# Fitting a nanobody to a Rap1a domain protein

A glycine sits among the hydrophobic side chains of a helix, leaving an opening where a binder can approach the backbone. It belongs to our target, a Rap1a immunity protein domain-containing protein from Terriglobia.

Target sequence: MRHLPRLLMLVTIVSCPAAEQMKVGDLYKMCTSSNQIDKTACSFYVLGVFEGAGLGAGAVRDKSGTFRELKDKPFCVPEGLSSAAMELVVKMKMGEDLAVYPQDREMPAVSFVIGVIVHEFPCQKAN

Starting nanobody: EVQLVESGGGVVQPGGSLRLSCVASRITDSLPWMAWYRQTPGNQRDWLATILYGGETFYADSVKGRFTVSRDNAKNTVYLQMNSLRPEDTALYYCRDFFHDYWGQGTLVTVSS

Here is the predicted structure of the unmutated complex.
């Protein structure tokens, strides 16, 4: 038996996640799956979006191209918030929304996760 | 409570353009998570576009490149610029405030030759 291109089948597993935009429906399936790989993918996706949004909120380029820190942050993270708590909140909000509006499964998951973060972690108002 | 009022719908020919507005009427600090949907008779409302408080925008594939969502936070207004309109864009267009789960009453867009 020849040792030939059957090892090349592993190359087809690598899809470029940055080239495809994950949908809410797909993320929800992973977050509610009993499969450990899917559950891990859900956790890392949510954490990745959360940390990426936090880094973006710390420094942004204005329309003139000059970096500046946000004075009005879009969200404020409570001290001690766990990634598990964040994942649970996102999963619950997706489930609630999809139960009423199943068509929302077509939304980009990143827009939904950021929306939940902004909703659940508002910055305190002066008044 | 927040009231959302859409406007700017009308009748246009294929290839034409319209600009929709969604105005929130009442005192509010922000509209952090706004979206546009459309509905044809006998169907569910389909998501079209989302805009977040910071100006981040997201679009459905069916409208990407043709529709642009924007916002003016000082006026509590969200806009939908619709270009290169097609007969299949004929629908009742709604804005939604995800934060409170409020909807406007809709504005009708008709694209016909």
């Amino acid at each position: 038996m020849r040792h030939l291109p059957r090892l090349l089948m592993l190359v087809t597993i690598v899809s470029c996640p940055a080239a495809e935009q994950m949908k809410v429906g797909d993320l929800y399936k992973m977050c509610t799956s009993s499969n450990q790989i899917d559950k891990t993918a859900c956790s890392f996706y949510v954490l990745g979006v959360f940390e990426g949004a936090g880094l973006g909120a710390g420094a942004v380029r204005d329309k003139s191209g000059t970096f500046r820190e946000l004075k009005d942050k879009p969200f404020c993270v409570p001290e001690g918030l766990s990634s598990a708590a964040m994942e649970l909140v996102v999963k619950m909000k997706m489930g609630e929304d999809l139960a009423v509006y199943p068509q929302d499964r077509e939304m980009p998951a990143v827009s939904f996760v950021i929306g939940v973060i902004v909703h659940e972690f508002p910055c305190q108002k002066a008044n | 409570e927040v009231q959302l009022v859409e406007s700017g719908g009308g009748v246009v020919q294929p290839g034409g353009s319209l600009r929709l507005s969604c105005v929130a009427s009442r005192i509010t600090d922000s509209l952090p998570w706004m979206a546009w949907y459309r509905q044809t008779p006998g169907n569910q409302r389909d998501w079209l576009a989302t805009i977040l408080y910071g100006g981040e925008t997201f679009y459905a594939d069916s409208v990407k490149g043709r529709f642009t969502v924007s916002r003016d936070n000082a006026k509590n207004t969200v806009y939908l610029q619709m270009n290169s309109l097609r007969p299949e864009d004929t629908a009742l267009y709604y804005c939604r405030d995800f934060f409170h789960d409020y909807w406007g009453q809709g504005t009708l867009v008709t694209v016909s030759s």

All structures and outcomes here are computed predictions, and real binding may differ. Numbering runs sequentially along each chain rather than by an antibody scheme, and residues are the binder's unless marked as the target's. Each mutant is built on the best design so far, called the reference, and compared with it.

1. Q: F99 in CDR3 rests against target H119. What does F99T do? A: The modelled interaction holds steady, so the reference stays. Threonine trades the packing for a backbone hydrogen bond to target H119, suggesting that the ring is dispensable.

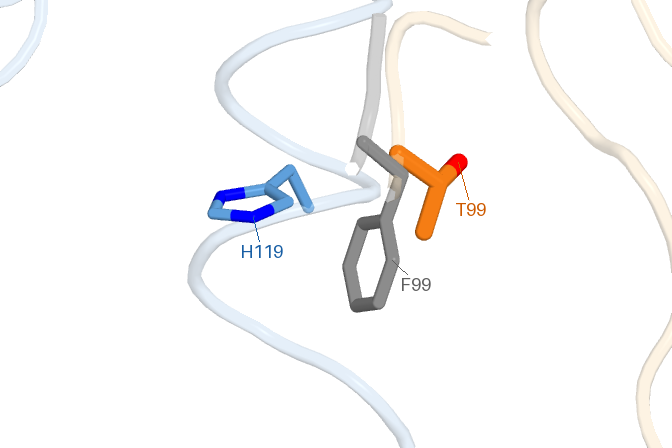
F99T beside target H119, with the old side chain gray, the new one orange and the target blue. Dashes in these pictures mark polar contacts in a single prediction; the text goes by what most predictions agree on, which may be fewer bonds.

2. Q: What about F58I, R96E and F99Y together? F58 in CDR2 covers target P108, V110 and S111, R96 in CDR3 forms salt bridges with target D97 and D104, and F99 meets target H119. A: The modelled interaction gets far weaker, and no reliable pose emerges. Glutamate facing aspartates probably causes repulsion, though that replacement is not isolated.

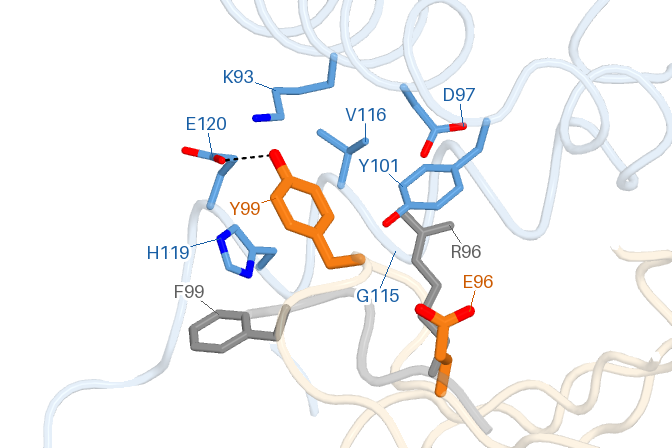
F99Y and R96E with target D97, Y101 and H119.

3. Q: D101 in CDR3 touches and hydrogen-bonds to target Y101. How does D101L fare? A: Predicted strength is about the same. Leucine makes no lasting contact, while W33 in CDR1 gains a hydrogen bond to the backbone of target S111, perhaps compensating.

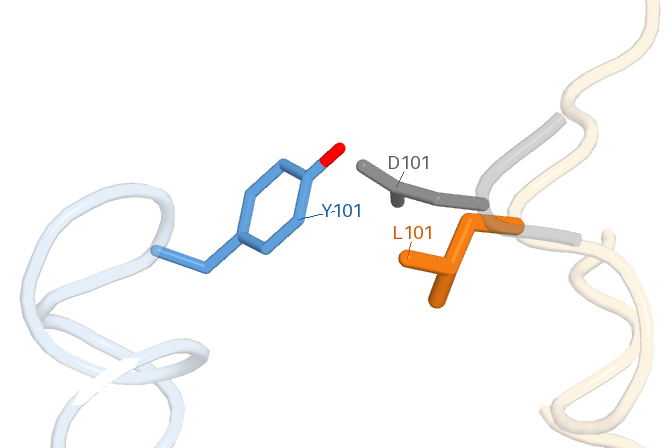
D101L beside target Y101.

4. Q: What follows F58T, which replaces the ring lying across target P108, V110 and S111? A: The modelled interaction weakens. Threonine touches target P108 and hydrogen-bonds to target S111 but loses target V110. The polar bond apparently cannot replace broad nonpolar coverage.

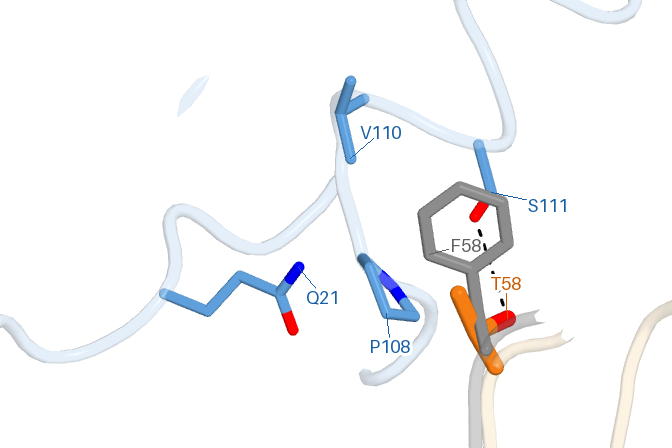
F58T with target P108, V110 and S111.

5. Q: What does F99Y do alone, at the contact with target H119? A: It leaves the modelled interaction essentially unchanged. Tyrosine keeps that contact and adds a backbone hydrogen bond, while D101 leaves target Y101. This points to F58I, R96E or both as the trouble in mutant 2.

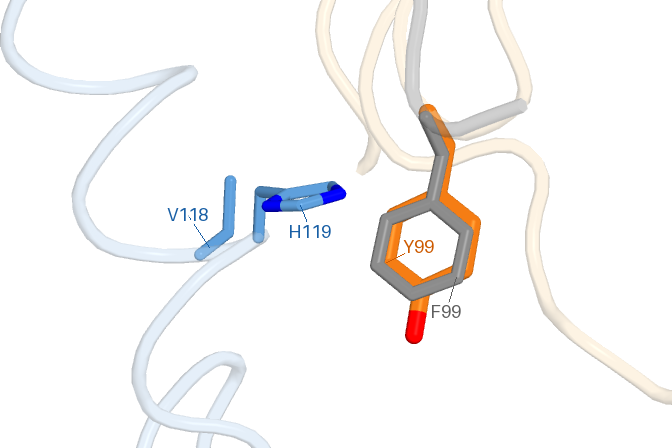
F99Y near target V118 and H119.

6. Q: How do W33V, F58N and R96I combine? W33 lies on target F112, G115 and V116, F58 covers the patch around target P108, and R96 pairs with target D97 and D104. A: The result is a much weaker modelled interaction, with no dependable pose. Losing two aromatic side chains and a positive charge probably removes too much support at once.

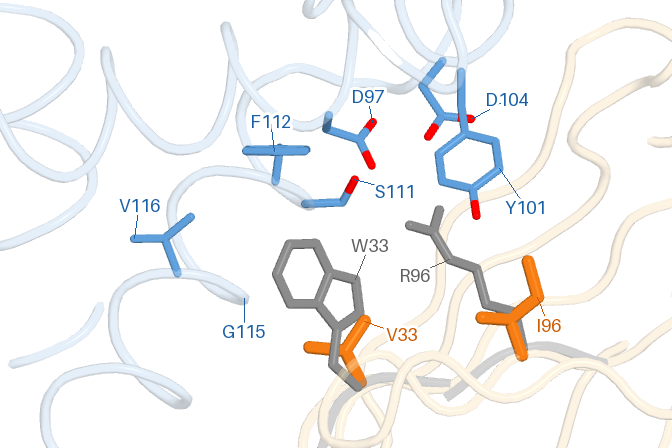
W33V and R96I, laid onto the earlier pose, with target D97, D104, F112 and G115.

7. Q: F98 in CDR3 leans on target M107. Does F98Q matter? A: Predicted strength hardly moves. Glutamine only grazes target D97, D104, M107 and F112, while F99 reaches target K93. The original contact seems to contribute little.

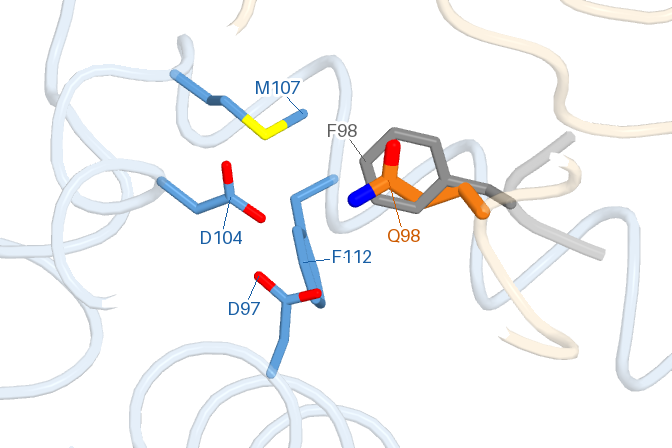
F98Q among target D97, D104, M107 and F112.

8. Q: What happens with D101V, another replacement of the aspartate bonded to target Y101? A: The modelled interaction stays level. Like leucine, valine finds no stable partner and W33 rearranges, so the aspartate's hydrogen bond appears optional.

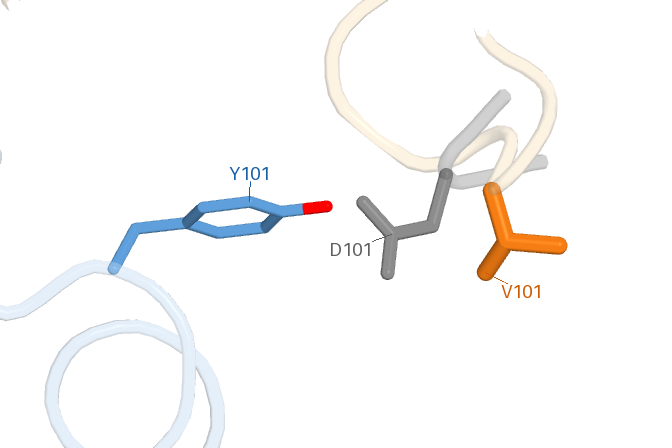
D101V beside target Y101.

9. Q: L52 in CDR2 touches target I114, whereas E56 and H100 have no consistent contacts. What comes of L52I, E56I and H100Y? A: The modelled interaction gets stronger, and all three enter the reference. I52 still meets target I114, and the other two remain unengaged. Elsewhere, D29 gains a salt bridge to target K125 and F99 a backbone hydrogen bond to target H119. The benefit may be indirect, and no single replacement can claim it.

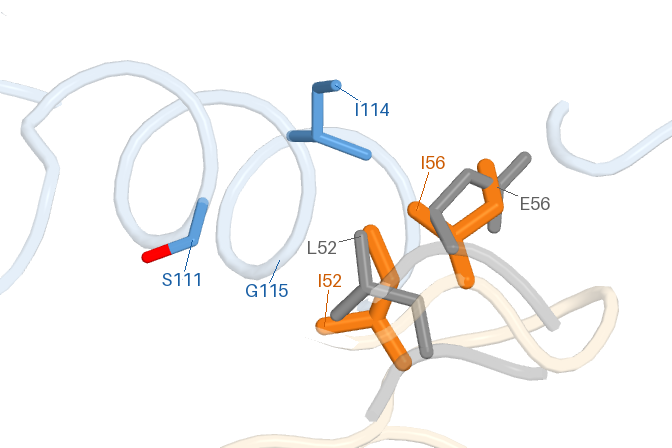
L52I and E56I with target S111, I114 and G115.

10. Q: What about L31S, I52F and Y100H, where only I52 has a steady partner, target I114? A: This mutant has a weaker modelled interaction. F52 sits against target S111 instead, and the newly gained salt bridge and backbone bond disappear. The ring may be too bulky here, though the other replacements could contribute.

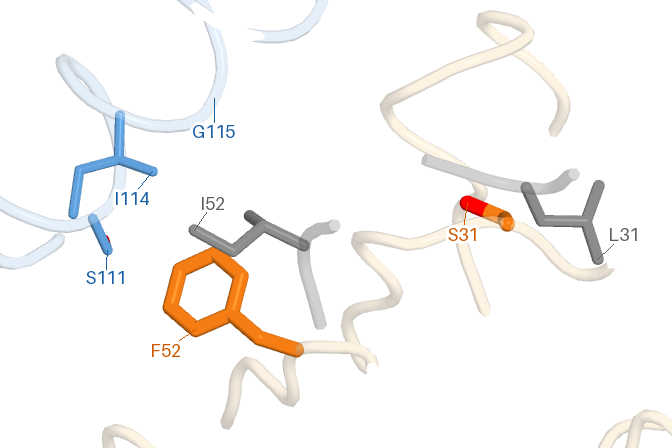
I52F and L31S with target S111, I114 and G115.

11. Q: Y53 in CDR2 contacts target K73, P74 and V118. What does removing its hydroxyl with Y53F do? A: The modelled interaction strengthens, making this the reference. F53 nestles among target A57, P74, F75, I114 and V118. This nonpolar pocket probably suits a plain ring because burying a hydroxyl costs its hydrogen bonds to water.

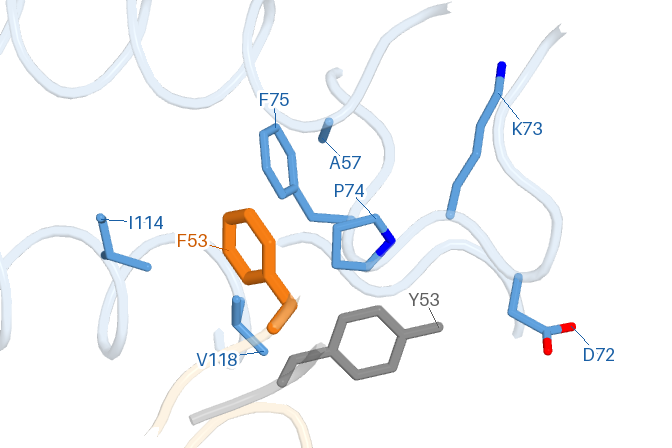
Y53F among target A57, P74, F75, I114 and V118.

12. Q: F99 now touches target K93, F112, G115, V116 and H119. How does F99W compare? A: Modelled strength is similar, and the reference stands. The pose shifts, putting tryptophan against target V118 and H119. The backbone bond to target H119 survives and may matter more than the ring's identity.

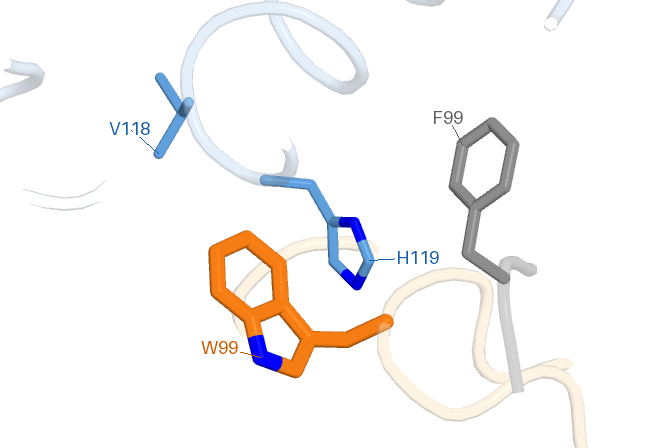
F99W near target V118 and H119, with the old binder laid onto the new pose.

13. Q: What do D29R, W33R and F99W do together? D29 lies near the like-charged target D72, W33 covers target M107, S111, I114 and G115, and F99 sits around target H119. A: The modelled interaction becomes far weaker. R29 hydrogen-bonds to the backbone of target K73, R33 bonds to target S111 but loses target M107 and I114, and W99 meets target V118, H119 and P122. Since F99W alone is neutral, the arginines are the suspects, plausibly through lost hydrophobic packing at 33.

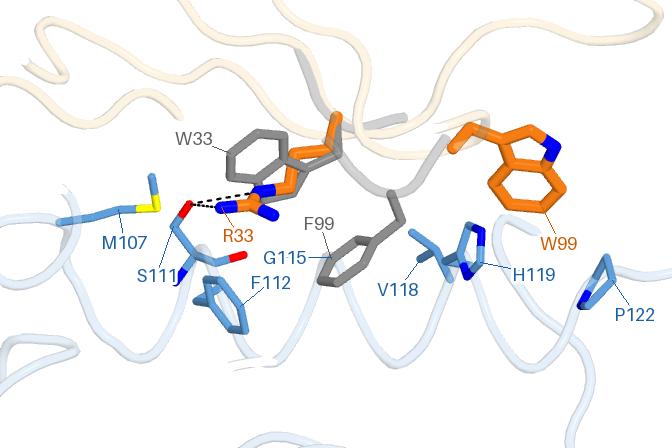
F99W and W33R with target M107, S111, G115 and H119, the old binder laid onto the new pose.

14. Q: F58 still spans target P108, V110 and S111. What is the effect of F58G? A: A weaker modelled interaction follows. Glycine merely brushes target P108 and S111. As with threonine, the likely cost is leaving a nonpolar patch uncovered.

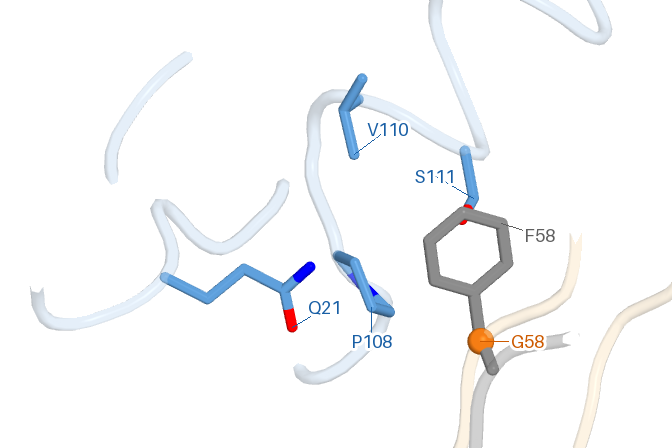
F58G with target P108, V110 and S111.

15. Q: What about F99A, replacing the ring that contacts target K93, F112, G115, V116 and H119? A: The modelled interaction grows stronger, and A99 joins the reference. Alanine touches target V118 and keeps the backbone bond to target H119. F98 gains target V116, and T50 hydrogen-bonds to target S111. A methyl group may let its neighbours settle, although the fairly small threonine gives no gain in the starting design.

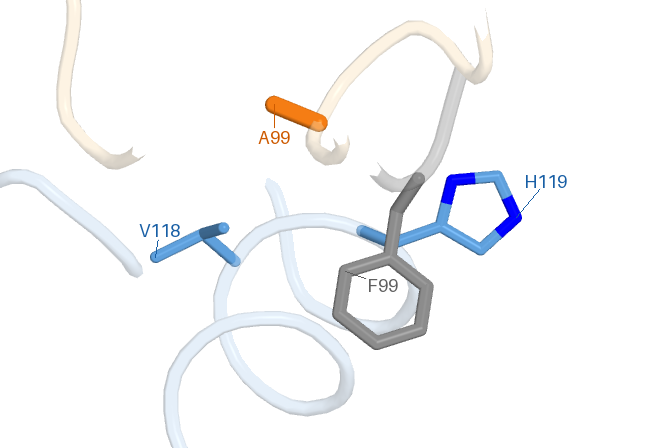
F99A near target V118 and H119, with the old binder laid onto the new pose.

16. Q: It is now F98 that lies against target K93, F112, G115, V116 and H119. What does F98L change? A: The modelled interaction is about as strong as before. The binder repositions, leaving leucine on target M107. W33 picks up target F112 and V116, which may offset the loss.

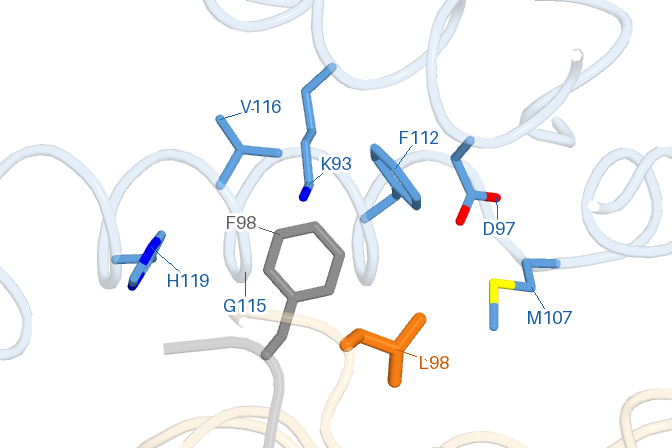
F98L with target K93, M107, F112, V116 and H119.

17. Q: In CDR2, T50 bonds to target S111, I52 touches target I114, and F58 covers the patch around target P108. How do T50A, I52R and F58L fare? A: The modelled interaction weakens sharply, and the binder cannot be placed with confidence. A charge beside target I114 and the missing ring are plausible causes, but their effects cannot be separated.

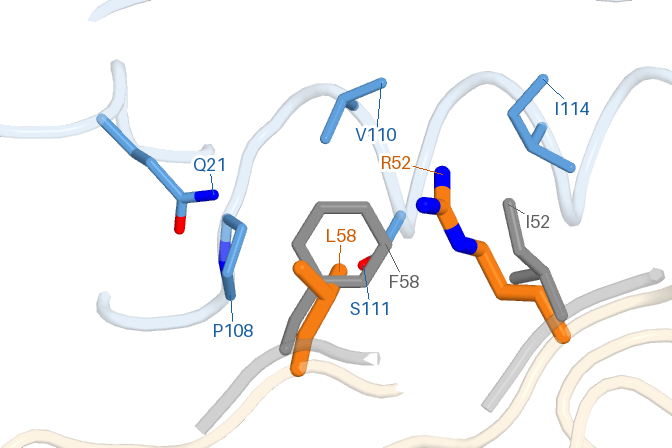
F58L and I52R with target P108, V110, S111 and I114.

18. Q: What follows S30R, P32Y and F98L? In CDR1, S30 has no regular partner and P32 touches target V118, while F98 lies along the helix around target G115. A: There is no clear change in predicted strength, so the reference remains. The pose shifts, with R30 unengaged and L98 on target M107. Y32 keeps target V118 and hydrogen-bonds to target H119, apparently for little net benefit.

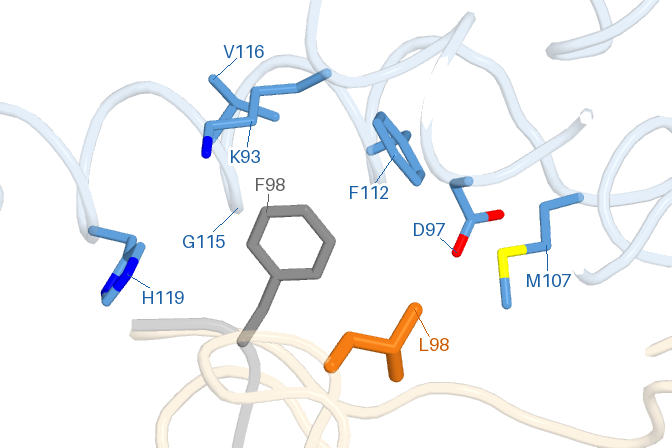
F98L among target K93, M107, F112 and H119.

19. Q: T50 hydrogen-bonds to target S111. Does T50S make a difference? A: The modelled interaction gets weaker. Serine keeps the bond, but W33 loses target I114 and F53 loses target V118. Threonine's methyl group may help hold the surrounding packing in place.

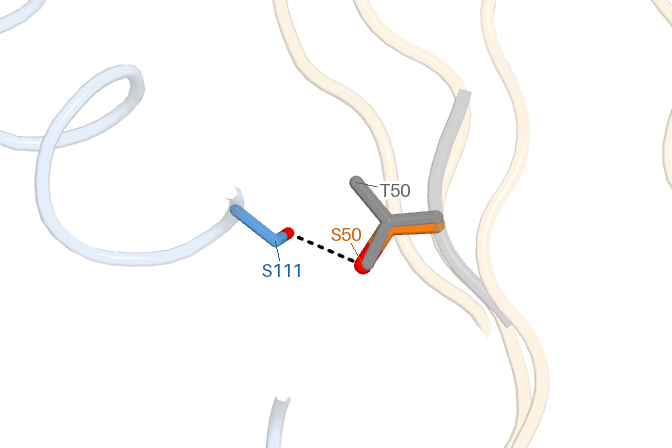
T50S beside target S111.

The best design is mutant 15, which carries L52I, Y53F, E56I, F99A and H100Y. Its modelled interaction is far stronger than the starting nanobody's, and its interface is predicted with confidence.

Final nanobody: EVQLVESGGGVVQPGGSLRLSCVASRITDSLPWMAWYRQTPGNQRDWLATIIFGGITFYADSVKGRFTVSRDNAKNTVYLQMNSLRPEDTALYYCRDFAYDYWGQGTLVTVSS

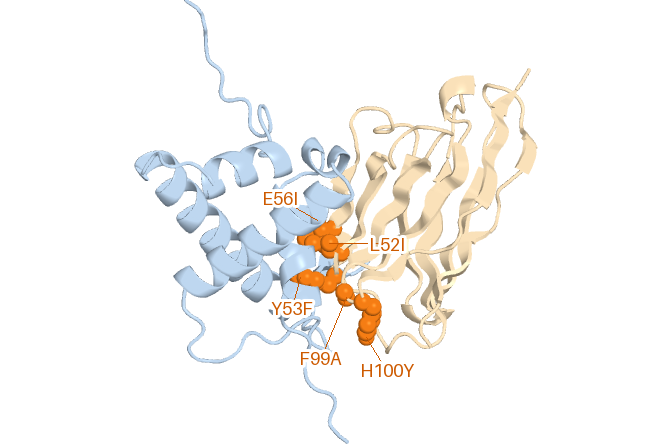
The final complex, with the target pale blue, the binder pale orange and side chains that differ from the start as orange spheres.

Against this target, the predictions favor broad hydrophobic coverage: tryptophan at 33 over target G115, an aliphatic residue at 52 against target I114, phenylalanine at 53 in the pocket by target F75, and a ring at 58 across target P108 and V110. Polar support comes from threonine at 50, bonded to target S111, and arginine at 96, paired with target D97 and D104. Framework residues Y37, W47 and W103 also make contact but are untested. In CDR3, alanine is favored at 99, with its backbone bond to target H119, while 98 and 101 tolerate change.

The predictions argue against small residues at 58 and serine at 50. Less certainly, because the evidence comes from combined replacements, they also discourage giving up W33, putting a bulky or charged residue at 52, and removing or reversing the charge at 96.